Client: The target is an antibiotic biosynthesis monooxygenase from Bordetella: MALHVIASFAARPESFKQVRELLISLIEPIRQDPGCIQCDLVTSADRPLELLFVEQWRGAPELERHLADPGIASVVQQAAPMLARPFSLERFTPVG

The starting design is a 91-residue minibinder: SEREERLREKYKEKRAEAQEEVLKLIKEGKLKSEEAVQEKAKELIEEIKKEIHKEVPDDEDLAGDLVVMVLVGAFRGMPRLREALREKKAQ

Predicted starting complex, target first:
Amino acid sequence: MALHVIASFAARPESFKQVRELLISLIEPIRQDPGCIQCDLVTSADRPLELLFVEQWRGAPELERHLADPGIASVVQQAAPMLARPFSLERFTPVG
Amino acid sequence: SEREERLREKYKEKRAEAQEEVLKLIKEGKLKSEEAVQEKAKELIEEIKKEIHKEVPDDEDLAGDLVVMVLVGAFRGMPRLREALREKKAQ
Repeated sequence: MALHVIASFAARPESFKQVRELLISLIEPIRQDPGCIQCDLVTSADRPLELLFVEQWRGAPELERHLADPGIASVVQQAAPMLARPFSLERFTPVG
Repeated sequence: SEREERLREKYKEKRAEAQEEVLKLIKEGKLKSEEAVQEKAKELIEEIKKEIHKEVPDDEDLAGDLVVMVLVGAFRGMPRLREALREKKAQ
């Protein structure tokens, strides 16, 4: 069952460009994951320091393997001190 | 379902217990670097992942969702572990 994901990284103002560059480096690796259906990194018009990954995954097992990847863990941990709050990742299933 | 809710509560608690164990080891001086803290946290989280897959062998989606929940919480909890390490080193 397809799984929709929104992962939010709210950067501190002084770190926004560094967080953005770090997260950009994940886009292609995520898109190449065979479990990834879609991955876009977007900014928020209403919350300008927030960067969102908007993703679709083939299922929870595929997302589990992705999040278990040491490279993903490393990037999330590098970002953490530059964020205004801990990152979030929410999972959604389509209703329509 | 009631089973899914019970399992989520159980594994949130196990994740919290793992974080407290790492905090304890930091405060006892048994983990002295960020790398040691990360490796110990990873070790305990891997044990929880194995337990989930043993408990839910019949539903890959539920098992995967529970592991994702545990992993996300572990990532979100890491700054608290780093702070504890900084505080221990300052003593």

How does it sit?

Consultant: Mainly on its third helix. Binder V67, V68, L71, V72 and F75 cover a largely nonpolar target patch including L63, L67, V76, F87 and L89. Around it, binder H53 hydrogen-bonds to target E64, D65 pairs with target R91, R76 bonds to the backbone of target P86 and F87, and R82 to target Q77. Every structure and binding outcome here is computed, not measured.

Client: What would you expect from the binder replacements G64V, M69E, L71V and R82D?

Consultant: Expect weaker binding. V64 reaches target A60 and E69 has no steady partner, while the shorter V71 loses target A68 and D82 loses target Q77. Binder V68 also sheds much of its packing, so blame cannot be assigned to one replacement.

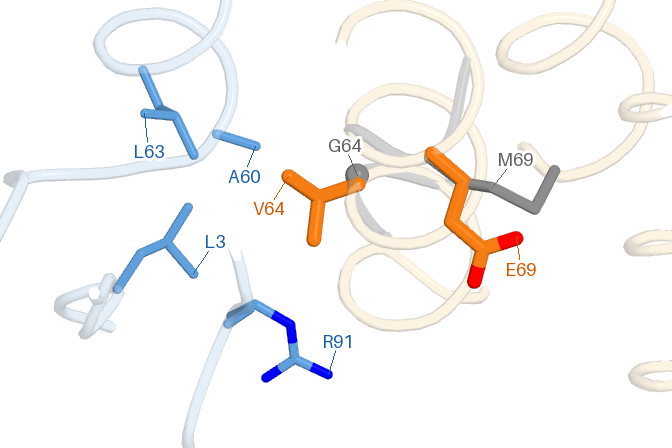
G64V and M69E near target A60, L63 and R91, with the old binder overlaid on the new pose: old side chains gray, new orange, target blue. In every panel, a dashed line is a polar contact in that particular model; the text follows the consensus of the predictions, so the two can differ.

Client: Is the set E60M, A63L, V68I and F75W neutral for binding?

Consultant: No, it is predicted to be very detrimental, and no reliable pose emerges. Binder V68 and F75 already fit against the target, so enlarging them may crowd the interface.

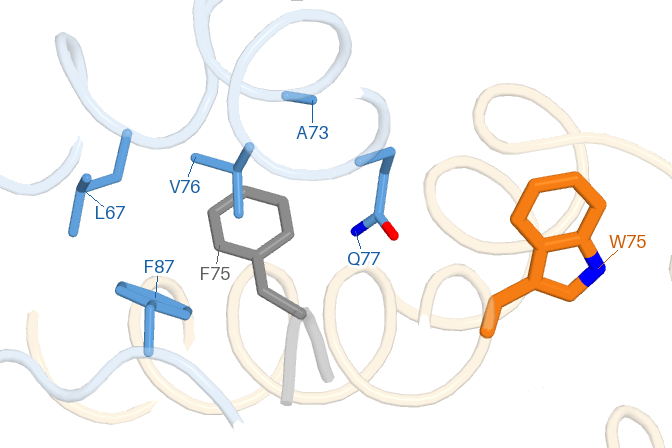
F75W overlaid on the earlier pose, near target L67, V76 and F87.

Client: Is binding diminished with R8E and G64S?

Consultant: No, the prediction is enhanced binding. Binder position 8 has no steady contact either way. Glycine 64 only grazed the target, whereas serine nestles against target A60, P61 and E64 and hydrogen-bonds to E64, though binder H53 loses its bond there. That small hydroxyl-bearing side chain is the likelier contributor. Both replacements enter the running best.

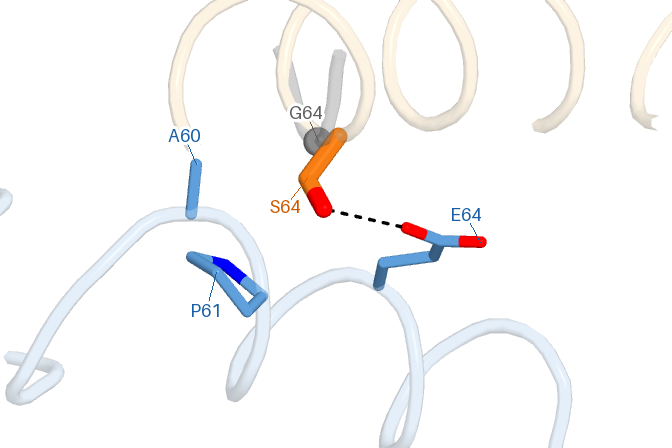
G64S beside target A60, P61 and E64.

Client: Give a verdict on R15E, Q38K, D65E and F75M: tighter, looser or the same?

Consultant: Tighter, as modelled, so all four carry forward. Binder positions 15 and 38 make no steady contact, and E65 gives up the salt bridge to target R91. M75 loses target L67, keeps A73, V76 and F87, and adds a backbone hydrogen bond with target Q77. Binder L71 also settles against target A68. Flexible methionine may fit better than a rigid ring, but its effect is not isolated.

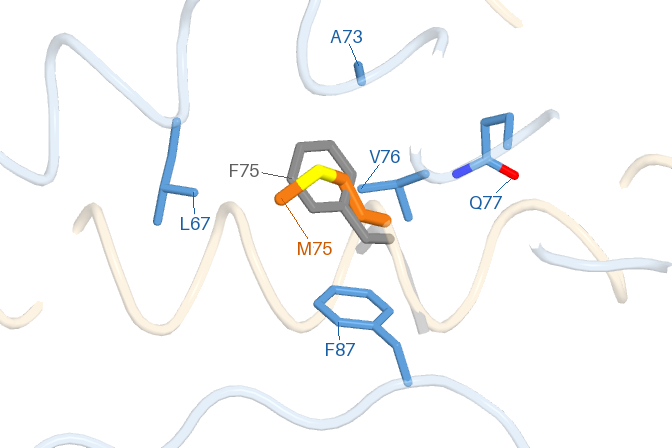
F75M among target L67, A73, V76, Q77 and F87.

Client: Do Q19H and R76N strengthen the binder's hold?

Consultant: No, predicted binding gets weaker. Binder position 19 lies away from the interface. N76 still rests on target P86 and F87 but bonds only to the F87 backbone. Arginine's length and multiple donors probably let it reach P86 as well.

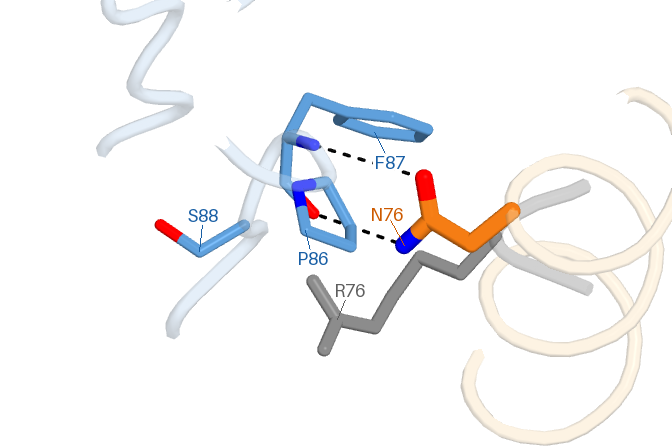
R76N beside target P86, F87 and S88.

Client: Which way does affinity move with K49R, E65R, V72T and R76W?

Consultant: Far downward, in the prediction. R49 gains a salt bridge to target E64, and R65 a backbone hydrogen bond with target R91. However, T72 brings a hydroxyl to a greasy spot and loses target L89, while W76 loses target P86. The new polar contacts apparently cannot compensate.

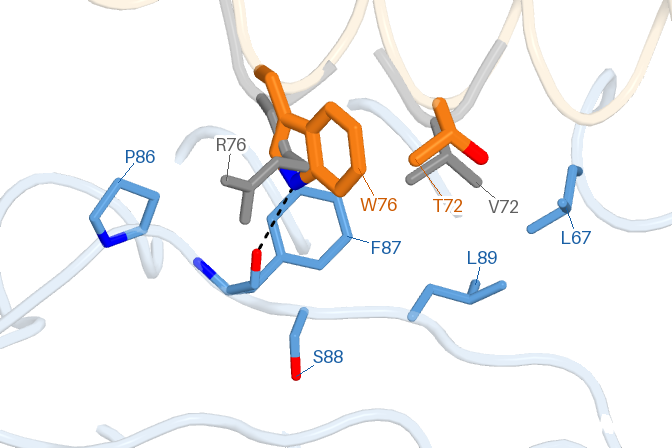
R76W and V72T near target P86, F87 and L89.

Client: What should I expect from E65Q, V67K, V68A and R82P?

Consultant: Likely weaker binding. Q65 hydrogen-bonds to target R91 and K67 still lies against target E64. But A68 seems too short to replace valine's packing on target L63, E64 and L67, and P82, a poor helix residue, loses target Q77.

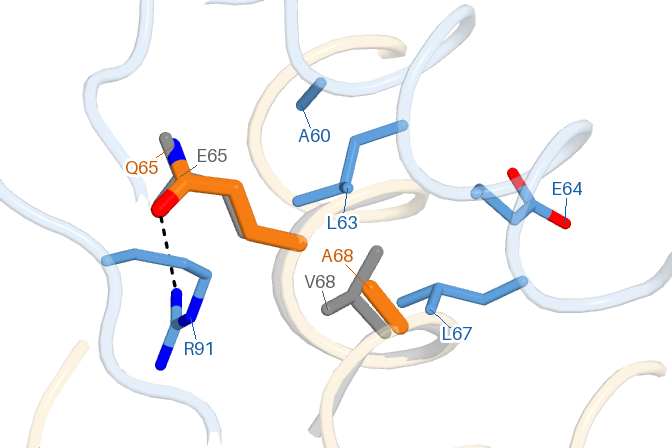
V68A and E65Q near target L63, E64, L67 and R91.

Client: Are E60Q, S64N, E65R and V68I neutral together?

Consultant: No, they are computed to be strongly detrimental, with no trustworthy pose. Binder S64 and V68 both sit against target E64, and larger neighbours there may not fit.

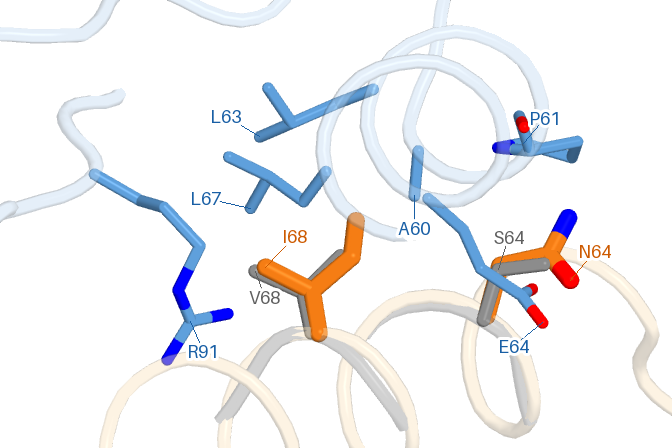
V68I and S64N overlaid on the earlier pose, near target P61, E64 and L67.

Client: Do E8R, K32D, P57E and R76M diminish binding?

Consultant: Yes, predicted binding is greatly diminished. Only position 76 has steady target contact. Methionine keeps the packing on target F87, but its side chain cannot donate hydrogen bonds, and both backbone links disappear. The remote replacements may contribute too.

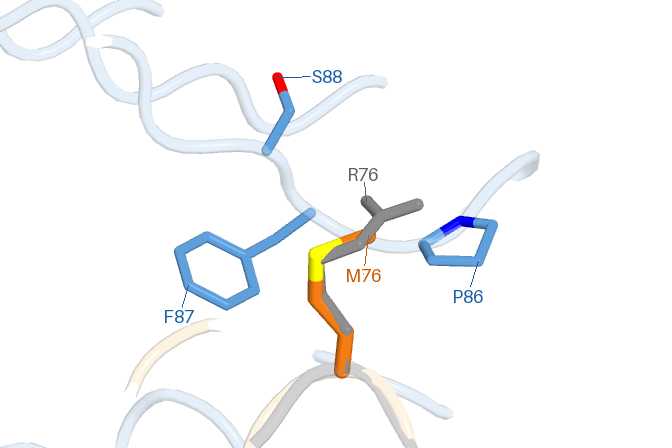
R76M beside target P86, F87 and S88.

Client: Tighter, looser or the same with E65L, V67H, L71Y and R76F?

Consultant: Much looser, by prediction, and the binder finds no dependable placement. Tyrosine may be too bulky where binder L71 met target L67 and A68, and phenylalanine lacks arginine's donors.

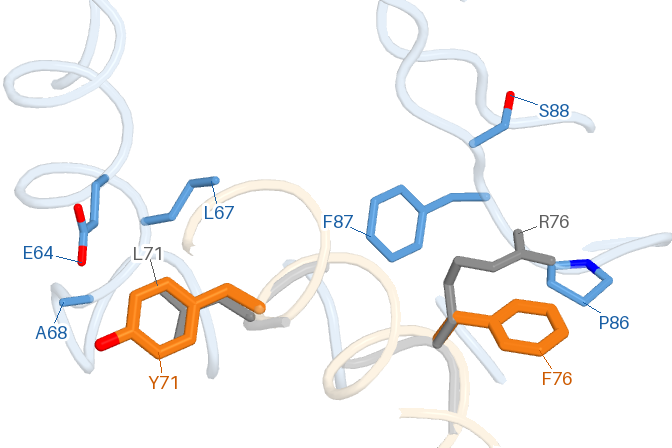
R76F and L71Y with target L67, A68, P86 and F87.

Client: Do E65K, V72F, M75F and R82N strengthen the hold?

Consultant: No, modelled binding gets far weaker. F72 spreads across more of the target, including V5, L63 and L67, and F75 reaches target L89. N82 keeps target Q77, while K65 only brushes target R91. But the pose shifts, pulling binder S64 off target A60 and P61. The rings may lever the helix out of place.

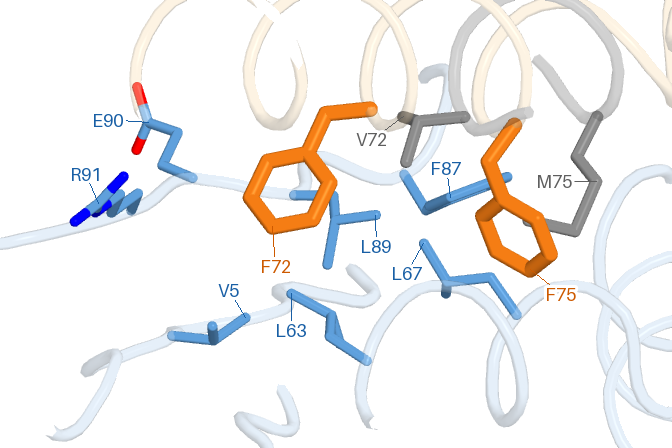
M75F and V72F near target L63, L67, F87 and L89.

Client: Where does affinity go with S64G, E65A, R76Q and K89L?

Consultant: Sharply downward, as computed. G64 forfeits serine's packing and its bond to target E64, Q76 loses target P86, and binder R82 stops bonding to target Q77. A65 gains a backbone bond with target R91, and binder L89 has no steady contact. The polar anchors probably matter together.

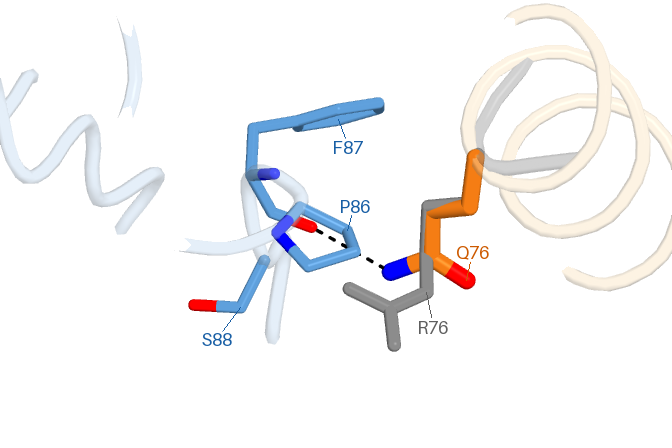
R76Q beside target P86, F87 and S88.

Client: What would you expect from K42A and R76N?

Consultant: Expect weaker binding. Binder position 42 has no lasting target contact, and N76 again misses the hydrogen bond to target P86.

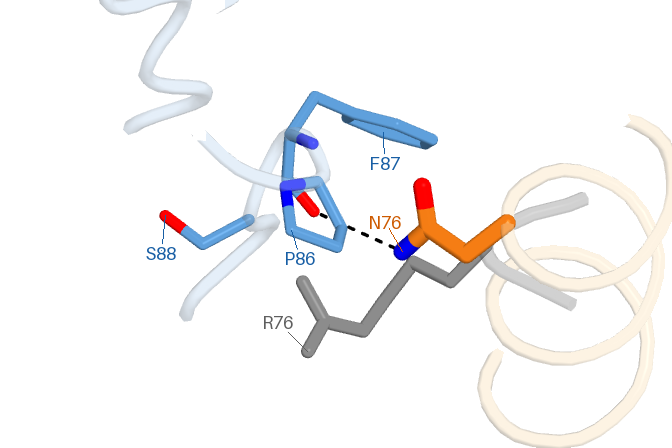
R76N near target P86, F87 and S88.

Client: Is P57K with R76N neutral?

Consultant: No, it is predicted to be detrimental. Binder position 57 sits in a loop off the interface. The same loss of the target P86 bond, alongside different remote replacements, points to R76N as the cause.

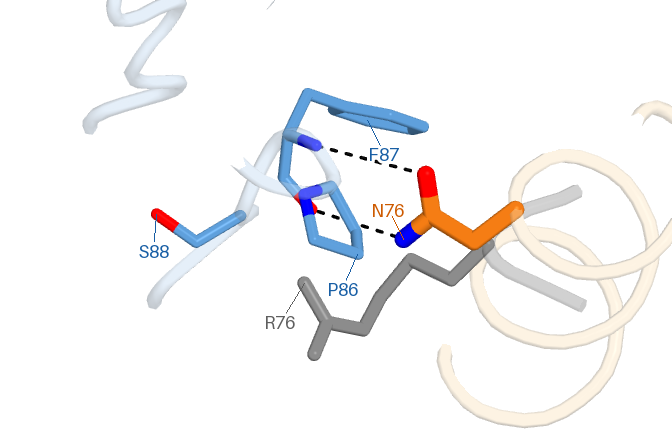
R76N with target P86, F87 and S88.

Client: Is binding diminished by K49Y, E60L, V68A and L71Y?

Consultant: Yes, severely in the prediction, with no convincing pose. Shrinking binder V68 while enlarging L71 plausibly spoils their shared fit around target L67.

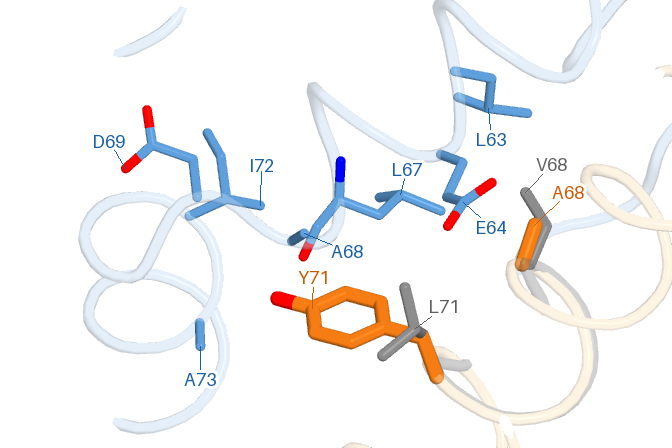
L71Y and V68A overlaid on the earlier pose, near target L63, L67 and A68.

Client: Your verdict on E8W, E60F, S64A and R76Y?

Consultant: Predicted far looser, without a reliable pose to inspect. Alanine removes the hydroxyl that bonded to target E64, and tyrosine is unlikely to reproduce arginine's grip on the target backbone.

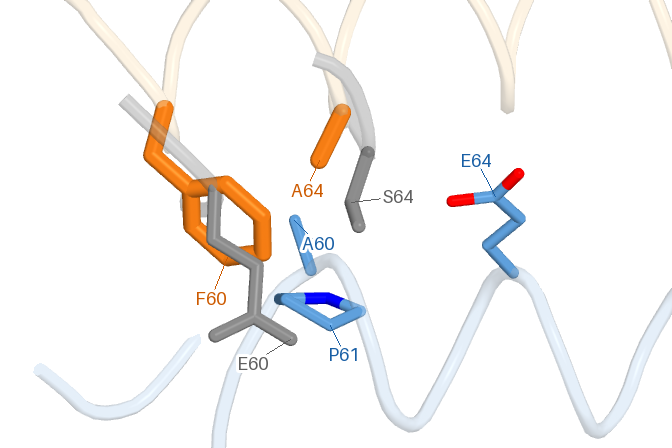
S64A and E60F with target A60, P61 and E64.

Client: Do E8Y, D61M, L71K and R76F strengthen binding?

Consultant: No, computed binding gets much weaker, and the placement is uncertain. K71 would put a charge against nonpolar target L67 and A68, while F76 removes arginine's donors. Either could be costly.

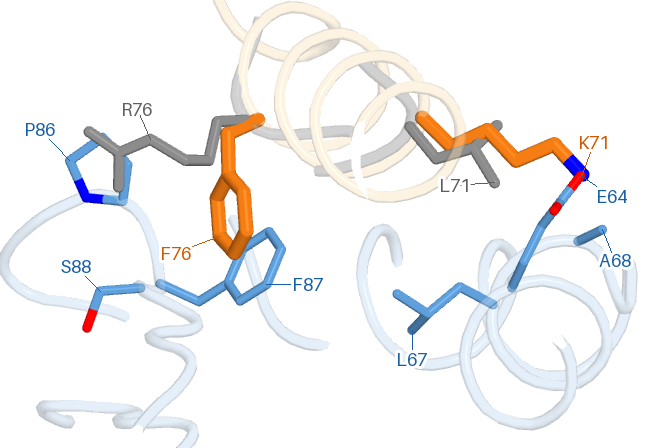
R76F and L71K overlaid on the earlier pose, near target L67, A68, P86 and F87.

Client: Which direction does affinity take with V72S and R76V?

Consultant: Steeply downward, as modelled. The small, polar S72 keeps target L89 but loses F87, and V76 touches target F87 without either backbone bond. Contacts from binder S64, L71 and R82 also slip, suggesting that the whole helix loosens.

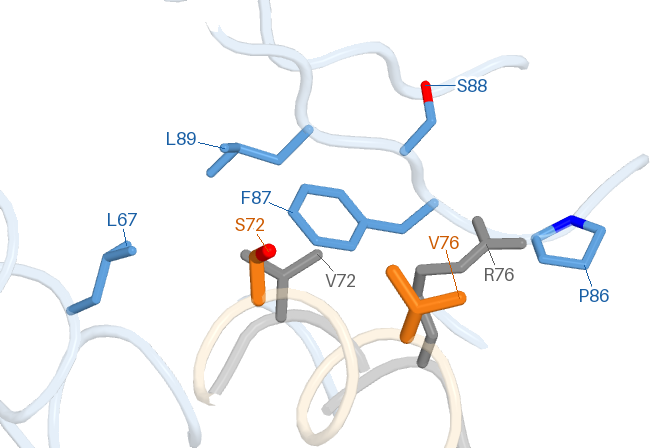
R76V and V72S near target P86, F87 and L89.

Client: So which design is best overall?

Consultant: The running best from step four, carrying R8E, R15E, Q38K, G64S, D65E and F75M. It is predicted to bind far better than the start, with a confidently modelled interface: SEREERLEEKYKEKEAEAQEEVLKLIKEGKLKSEEAVKEKAKELIEEIKKEIHKEVPDDEDLASELVVMVLVGAMRGMPRLREALREKKAQ

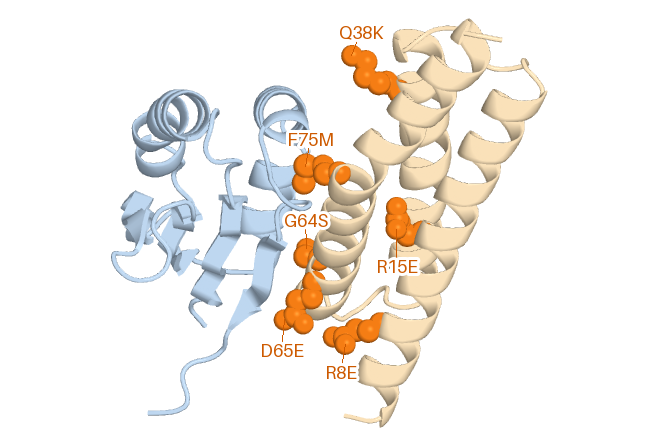
The final complex, target pale blue and binder pale orange, with side chains changed from the start as orange spheres.

Client: What does this target want from a binder?

Consultant: The predictions favor a helix with a medium-sized nonpolar core: V68 and L71 around target L67, V72 against target F87 and L89, and M75 against target A73, V76 and F87. Around that core they favor a small hydrogen-bonding serine at 64 for target E64, R82 for target Q77 and, most clearly, R76 for the backbone of target P86 and F87. A salt bridge to target R91 appears dispensable.

They disfavor replacing R76, and shrinking the core or adding bulk or polarity to it, although those core replacements always came in combinations. Extra contacts appear to be of little use when they displace the helix or cost it an anchor.